The target is a PTS EIIA type-2 domain-containing protein from Candidatus Coatesbacteria.

Target sequence: MQLEQLIPAGAINLDLTATKSHEALHEMAHLVVGQPGLPSNAEVISAIFNREMEYEAAVGSGAAIPHIMMAGPEKPILAVGRSTNGIKFGRNGKEKVKLLFLLISPAENPHLHLHTISRIAKLLHRPEVRESLLKAGGERELRTILKHHDEKVR

Starting minibinder: SRSRRWRRRRREELEEELEELLEIVREAARNAGGPDAKKLLEEFERAVEELRFAVRYGSGGPEQPINALVRVLFRLLRIVDNAEEEEREEDG

Computed backbone of the complex, before any changes:
């Protein structure tokens, strides 16, 4: 299944306003609350807010992949966020992040978690993909960029 | 039984993913060079073996070993990125 197909309607925010990681995780969580199979909004938000994601979700090159596994969903749920000014991640706030991919994977299929993260990380470490995502003029163009480049990784 | 076949298939799929990741990570660590990349590669390889062990012999799910593997992967990717940045600055 392509990464683009994992992104529900309304789960893309190209103008994140957060400047710190906990604010960004809050904005990203609100893109996915209410999706089929997920528990209450409060439980989803609480699961996403954690120091592991603030400290360890950055993958370099201005990108981060906050991630959790939850029981309930039948397939992974992906949200995409972008910040023009950047968001401080990492233990000392030294990782400046402009692209976020929040992943919620079905706890019943943990191998999907690793597989999906691996695909996202491969895409985000290609400079031309990052530059295209940062320059995307809207949600439709961003989805097209993901669809195009995800097919080439396979 | 069908239960055994499905668990075997899931283990085979996971193993294929791990071998692909190992190939990519080893190449990236080799290209980045240096003792930090080498140390993280060794940690990644140990985390792979721990996940293999948990899947084969553990009574719990593989969630915590997967999260541990991902943590080391992300740390390695950050080091690879910093090494590439330093090379560009020195050349330019």
């Amino acid at each position: 299944m392509q990464l683009e197909q994992l992104i529900p309607a309304g789960a893309i925010n190209l103008d994140l306003t957060a400047t710190k990681s906990h604010e960004a995780l809050h904005e990203m969580a609100h893109l996915v609350v209410g999706q089929p199979g997920l528990p209450s909004n409060a439980e989803v938000i609480s699961a996403i807010f954690n120091r592991e994601m603030e400290y360890e979700a950055a993958v370099g090159s201005g990108a981060a992949i906050p991630h959790i596994m939850m029981a309930g969903p039948e397939k992974p749920i992906l949200a995409v966020g972008r910040s023009t000014n950047g968001i401080k991640f990492g233990r000392n706030g030294k990782e400046k992040v402009k692209l976020l991919f929040l992943l919620i994977s079905p706890a019943e299929n943990p191998h999907l978690h690793l597989h999906t993260i691996s695909r996202i990380a491969k895409l985000l470490h290609r400079p031309e993909v990052r530059e295209s995502l940062l320059k995307a003029g809207g949600e439709r163009e961003l989805r097209t960029i993901l669809k195009h480049h995800d097919e080439k990784v396979r | 039984s069908r239960s055994r076949r499905w668990r075997r298939r899931r283990r085979e799929e996971l193993e294929e993913e791990l071998e692909e990741l190992l190939e990519i990570v080893r190449e990236a660590a080799r290209n980045a060079g240096g003792p930090d990349a080498k140390k993280l590669l060794e940690e990644f390889e140990r985390a792979v073996e721990e996940l293999r062990f948990a899947v084969r012999y553990g009574s719990g799910g593989p969630e915590q070993p997967i999260n541990a593997l991902v943590r080391v992967l992300f740390r390695l990717l950050r080091i690879v990125d910093n090494a590439e940045e330093e090379e560009r600055e020195e050349d330019g």

All structures and binding effects here are computed rather than measured, and may be mistaken.

## Trial 1: Ile66 and Leu77

The binder gets phenylalanine in place of Ile66 and tyrosine in place of Leu77, helix 3 residues that touch target Pro110 and Val59, respectively. This is expected to hurt, so the starting design remains the parent, the best so far. The pose shifts: Phe66 meets target His67, Met69, His113 and Leu114, Tyr77 meets target Lys122 and His125, and binder Arg71 loses its salt bridge. The rings may be too bulky for the original fit.

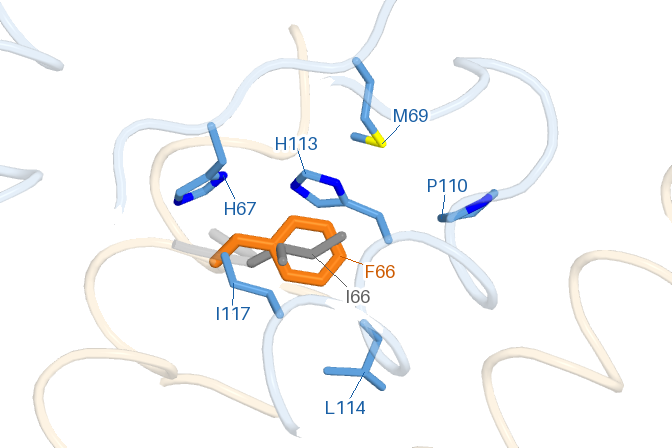
Phenylalanine (orange) replaces Ile66 (gray, old binder overlaid on the new pose), with target His67, Met69, Pro110 and Leu114 in blue. The close-ups each come from a single predicted structure, whose polar contacts are dashed; only those that persist from model to model count as bonds in the text.

## Trial 2: Glu20 and Leu77

Tryptophan replaces Glu20, which forms a salt bridge from helix 1 to target Lys122, and glutamate replaces Leu77, against target Val59. The pair is expected to hurt and is dropped. Trp20 lies on target His115, while Glu77 only grazes target His125. Losing hydrophobic cover over target Val59 is a plausible cost.

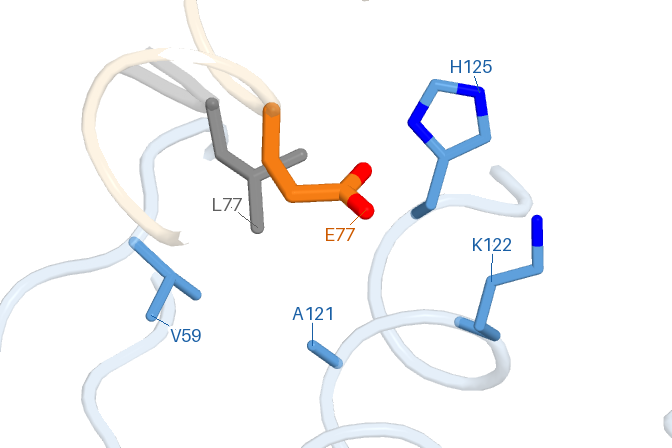
Glutamate in place of Leu77, with target Val59, Lys122 and His125.

## Trial 3: Glu20 and Asp81

Lysine replaces Glu20, the partner of target Lys122, and asparagine replaces Asp81, which touches target Gly60 and hydrogen-bonds to Ser61 in the same loop. Together they are expected to help, and both enter the parent. Lys20 finds no lasting partner, but Asn81 hydrogen-bonds to the target's Val59 backbone, Ser61 and His125. Binder Glu85 also pairs with target Arg130. An amide, able to donate hydrogen bonds, probably suits this loop better, though neither substitution is tested alone.

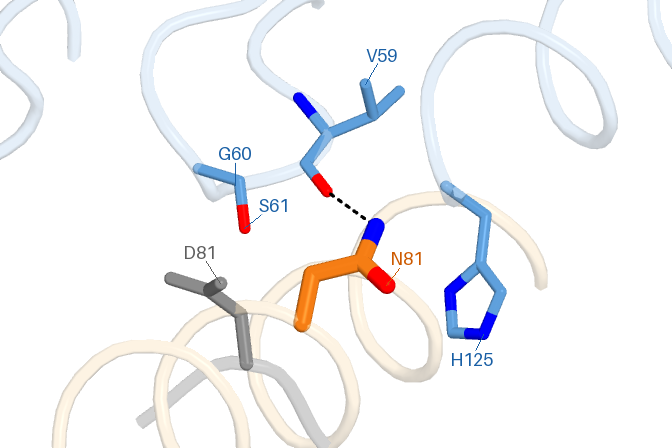
Asparagine in place of Asp81, with target Val59, Gly60, Ser61 and His125.

## Trial 4: Arg10 and Glu17

On helix 1, leucine replaces Arg10, which hydrogen-bonds to the target's Glu108 backbone, and aspartate replaces Glu17, which contacts target His111 and His115. No real change is expected, and the parent stays. Leu10 rests on target His111, and Asp17 preserves a hydrogen bond to target His115, so the shorter acid seems sufficient.

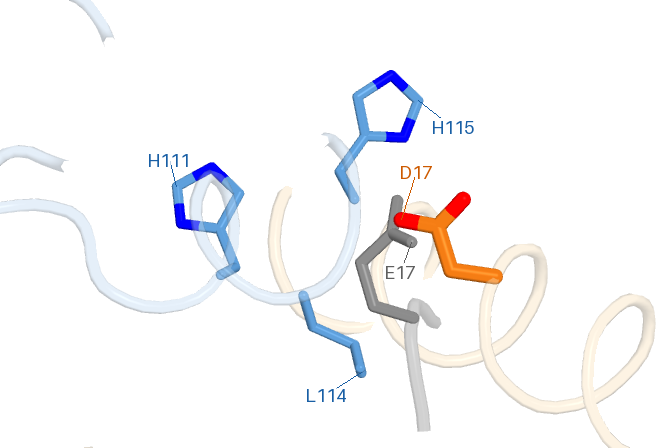
Aspartate in place of Glu17, with target His111 and His115.

## Trial 5: Ile66 and Arg71

Valine goes in place of Ile66, which touches target Met69, Pro110 and Leu114, and alanine in place of Arg71, which lies along target Glu52 and Glu56. The expected effect is neutral, so neither is kept. Val66 still reaches target Met69 and Leu114, while Ala71 gives up the salt bridge to target Glu52. That bridge apparently contributes little.

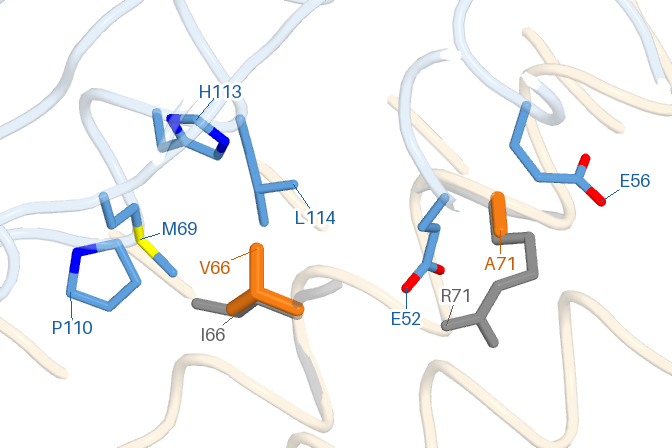
Valine and alanine in place of Ile66 and Arg71, with target Glu52, Glu56, Met69 and Leu114.

## Trial 6: Glu17 and Phe74

Lysine replaces Glu17, hydrogen-bonded to target His115, and isoleucine replaces Phe74, which reaches from helix 3 among target Ala57, Val59, Ile65, His67 and Ile117. This is expected to hurt badly, and the parent stands. Of that cluster, Ile74 retains only Val59, and Lys17 touches target His115 without the hydrogen bond. An underfilled hydrophobic pocket is the likelier cause, although the charge reversal may contribute.

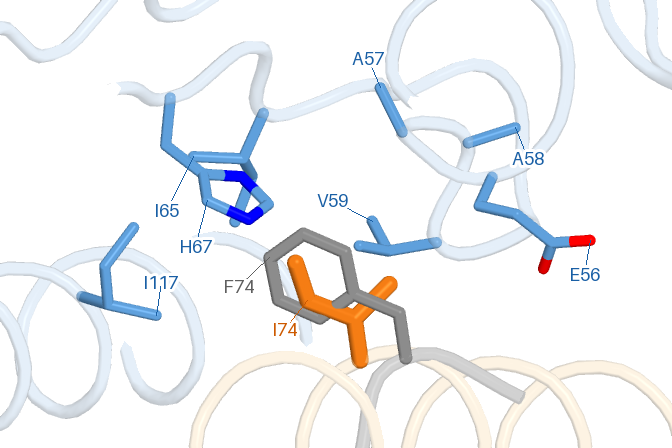
Isoleucine in place of Phe74, with target Val59, Ile65, His67 and Ile117.

## Trial 7: Val70 and Phe74

Serine replaces Val70, which sits against target His67 and Ile117, and threonine replaces Phe74 in the adjoining pocket. These substitutions are expected to hurt severely and are discarded. Ser70 hardly reaches the target, and Thr74 hydrogen-bonds to the target's Glu56 backbone but keeps only Val59 of the pocket. A polar bond seems a poor exchange for a buried ring.

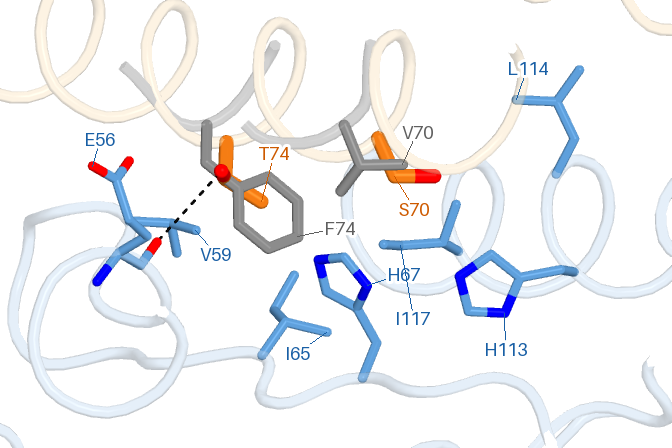
Serine and threonine in place of Val70 and Phe74, with target Glu56, Val59, His67 and Ile117.

## Trial 8: Glu13 and Pro62

Aspartate replaces Glu13, hydrogen-bonded to target His111, and leucine replaces Pro62, a loop residue resting on target Pro110. They are expected neither to help nor to hurt, leaving the parent unchanged. Asp13 loses steady contact, while Leu62 keeps the proline's partner. The lost hydrogen bond looks dispensable.

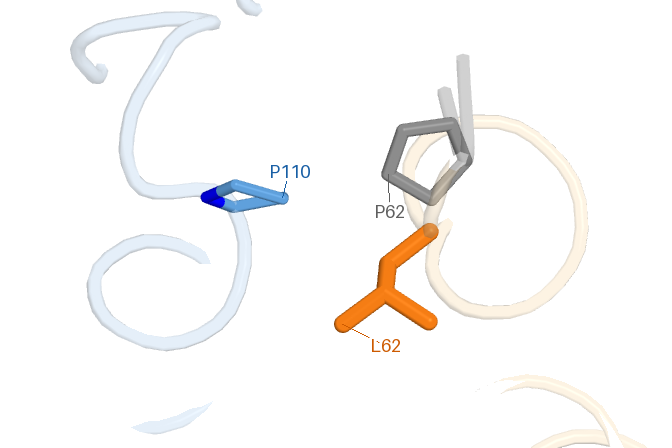
Leucine in place of Pro62, with target Pro110.

## Trial 9: Leu21 and Asn81

Alanine replaces Leu21, which meets target Leu114 from helix 1, and glutamate replaces Asn81, bonded to target Val59, Ser61 and His125. The combination is expected to hurt greatly and is set aside. Ala21 still touches target Leu114, but Glu81 lies against target Gly60 and Ser61 without the asparagine's hydrogen bonds. A longer acid probably fits this loop poorly, though alanine's smaller surface could also matter.

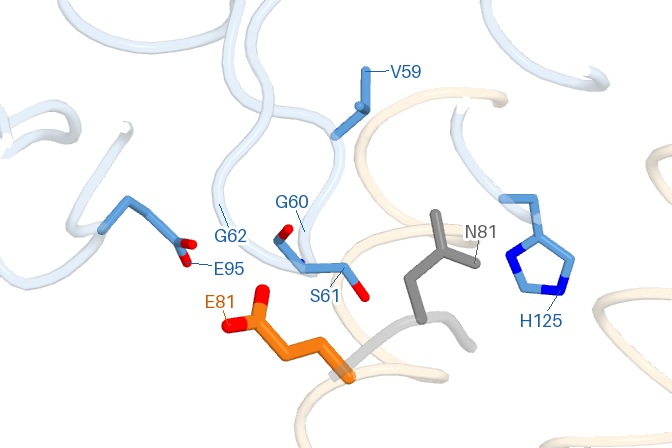
Glutamate in place of Asn81, with target Val59, Gly60, Ser61 and His125.

## Trial 10: Ile66 and Val80

Phenylalanine replaces Ile66, against target Met69, Pro110 and Leu114, and tyrosine replaces Val80, which just brushes target His125. This is expected to hurt a great deal, so the parent is retained. Tyr80 settles on that histidine, but Phe66 loses target Met69, and binder Leu14 and Arg71 lose contacts too. As in trial 1, a ring at 66 may disturb the fit, but its effect is not isolated.

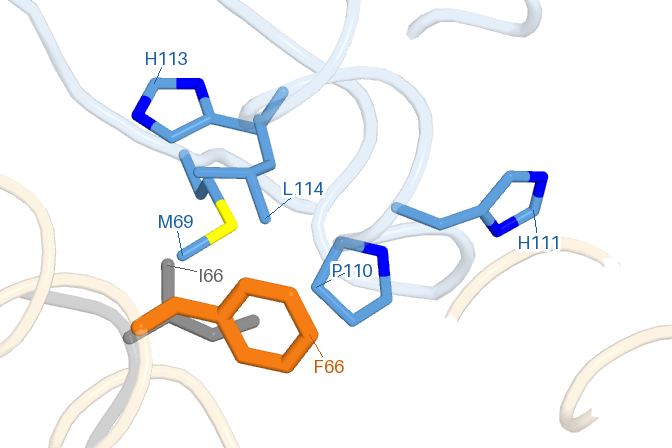
Phenylalanine in place of Ile66, with target Met69, Pro110 and Leu114.

## Trial 11: Leu21 and Arg78

Tyrosine replaces Leu21, on target Leu114, and glutamine replaces Arg78, a helix 3 residue that pairs with target Glu56, hydrogen-bonds to the target's Glu56 and Ala58 backbones, and touches its Val59 and Glu95. The pair is expected to hurt markedly and goes no further. Tyr21 bonds to the target's Leu114 backbone, while Gln78 holds only target Ala58 and Val59. Crowding at 21 or sparser contacts at 78 could be responsible.

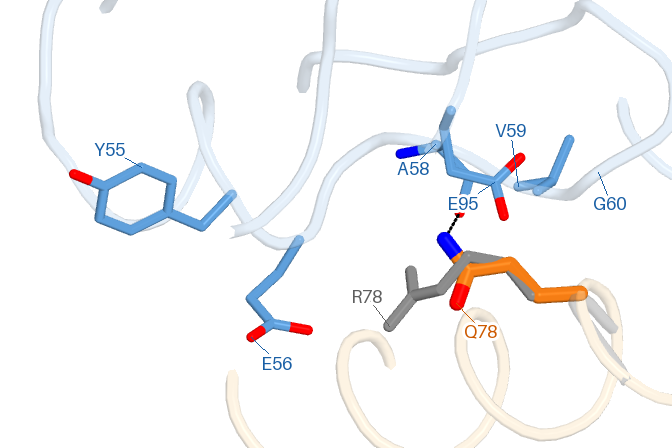
Glutamine in place of Arg78, with target Glu56, Ala58, Val59 and Glu95.

## Trial 12: Ile24 and Asn67

Tryptophan replaces Ile24, which touches target Lys122 from helix 1, and tyrosine replaces Asn67, which skims target His67 and Met69 from helix 3. This is expected to help, and the design becomes the parent. Trp24 spans target Lys122 and His125. Tyr67 covers target His67, Ile68 and Met69, hydrogen-bonding to the methionine's backbone. Both rings seem to fill unused space, and either could supply the gain.

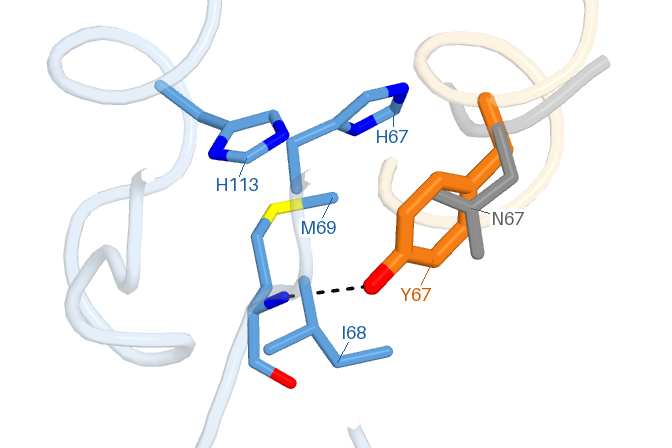
Tyrosine in place of binder Asn67, with target His67, Ile68 and Met69.

## Trial 13: Tyr67 and Arg78

Leucine replaces Tyr67, along the target's His67 to Met69 strand, and histidine replaces Arg78, bonded to target Glu56 and Ala58. Little difference is expected, and neither is adopted. Leu67 keeps only target Met69. His78 loses the salt bridge but hydrogen-bonds to the target's Ala58 backbone and Glu95, which may compensate.

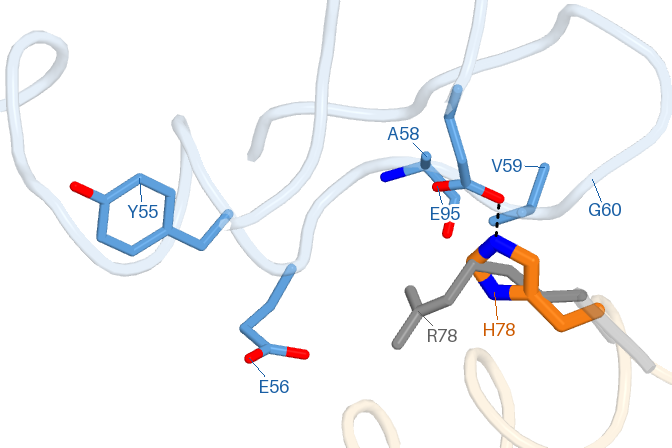
Histidine in place of Arg78, with target Glu56, Ala58 and Glu95.

## Trial 14: Leu14 and Leu21

Isoleucine replaces both Leu14, on target His111 and Leu114, and Leu21, on target Leu114 and Ser118. Predicted binding is about level, so the parent holds. Ile14 keeps only the histidine, while Ile21 keeps both partners. Similar size and hydrophobicity appear to be enough here.

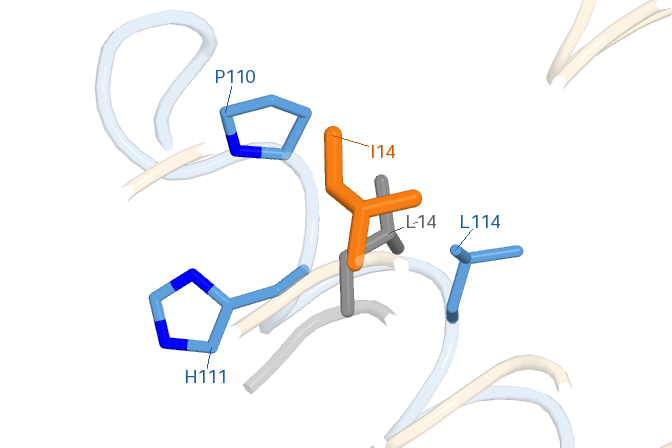
Isoleucine in place of Leu14, with target His111 and Leu114.

## Trial 15: Arg10 and Glu63

Lysine replaces Arg10, now hydrogen-bonded to target Asn109, and tyrosine replaces Glu63, which touches target Met69 from the start of helix 3. No clear effect is expected, and both are left behind. Lys10 adds a hydrogen bond to the target's Glu108 backbone, and Tyr63 one to its Ala107 backbone. The contacts do not explain why nothing is gained.

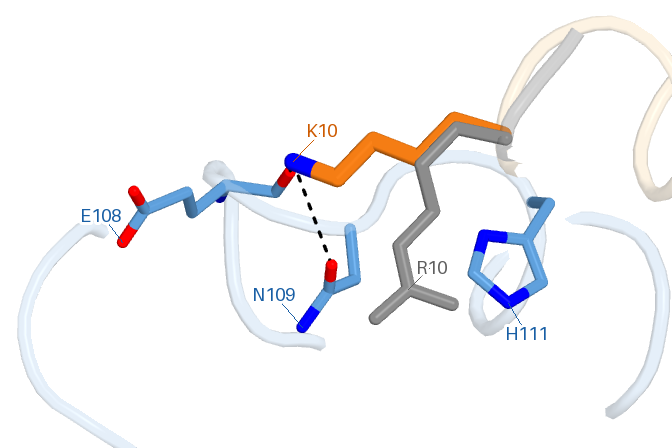
Lysine in place of Arg10, with target Glu108 and Asn109.

## Trial 16: Trp6 and Arg71

Methionine replaces Trp6, which grazes target Glu108 and Asn109, and lysine replaces Arg71, paired with target Glu52. The change is expected to be neutral, and the parent continues. Met6 has no stable contact, and Lys71 turns to target Tyr55, again suggesting that the salt bridge is optional.

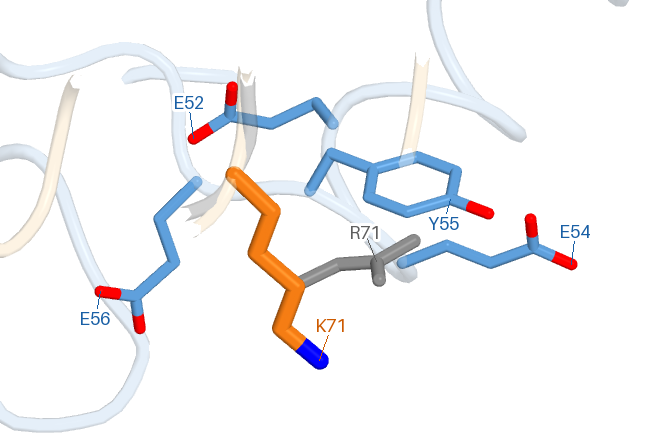
Lysine in place of Arg71, with target Glu52, Tyr55 and Glu56.

## Trial 17: Val70 and Glu85

Glutamate replaces Val70, against target His67 and Ile117, and leucine replaces Glu85, paired with target Arg130. On balance this is expected neither to help nor to hurt, so it is not kept. Leu85 forfeits the salt bridge, while Glu70 hydrogen-bonds to target His67 and His113. Those bonds may offset the lost hydrophobic contact.

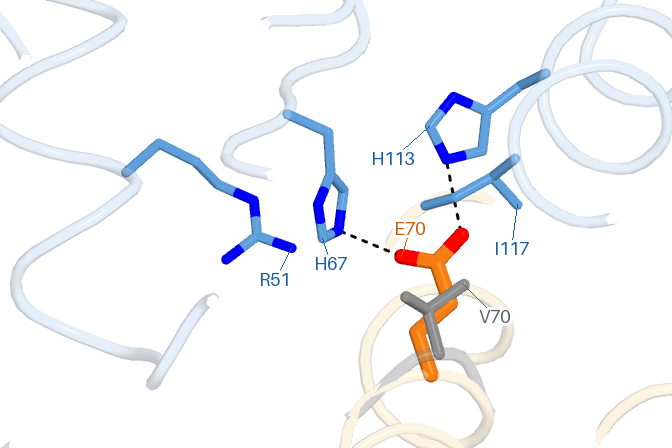
Glutamate in place of Val70, with target His67, His113 and Ile117.

## Trial 18: Arg10 and Ile66

Lysine replaces Arg10, bonded to target Asn109, and valine replaces Ile66, on target Met69 and Pro110. Expected binding is much the same, and the parent stays. Lys10 scarcely reaches the asparagine, and Val66 keeps only the methionine, suggesting that the lost contacts are minor.

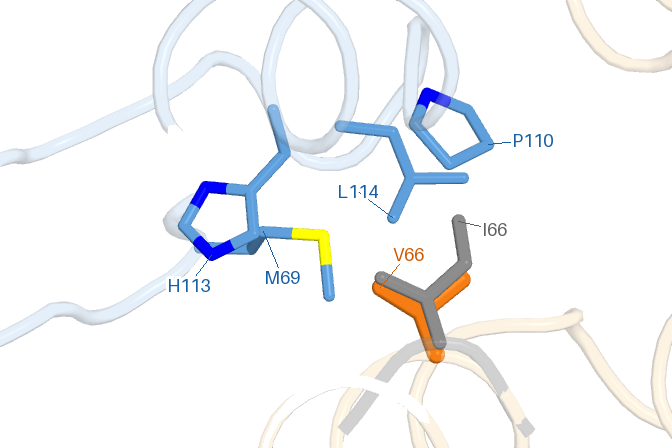
Valine in place of Ile66, with target Met69 and Pro110.

## What the predictions favor

The best design comes from trial 12. It carries Lys20, Trp24, Tyr67 and Asn81, and is predicted to bind far better than the start, with a confidently modelled interface.

Final sequence: SRSRRWRRRRREELEEELEKLLEWVREAARNAGGPDAKKLLEEFERAVEELRFAVRYGSGGPEQPIYALVRVLFRLLRIVNNAEEEEREEDG

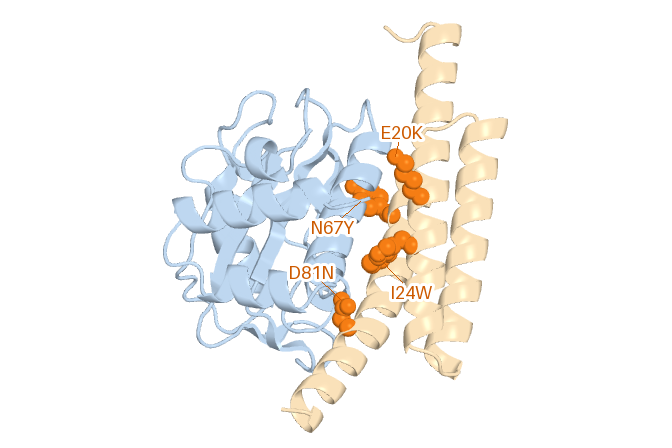
The final complex, with the target pale blue, the binder pale orange and the substituted side chains as orange spheres.

Because substitutions come in pairs, preferences at single positions are inferences. On the binder's helix 3, the predictions favor phenylalanine at 74, filling the pocket around target Val59, Ile65 and Ile117, with leucine beside it at 77. They favor arginine or histidine at 78 and a neutral amide at 81, both hydrogen-bonding to the target's Ala58 to Ser61 loop. On helix 1, medium aliphatic residues at 14 and 21 suit the target helix around Leu114. Aromatics at 24 and 67 are favored together, covering target Lys122 and His125 and the strand around target Met69.

Binder positions 10, 13, 63 and 71 look tolerant, and 70 accepts valine or a glutamate that reaches the target's histidines. The predictions argue against rings at 66, an acid at 81, glutamine at 78, tyrosine or glutamate at 77, large size changes at 21 and, most clearly, a smaller side chain at 74.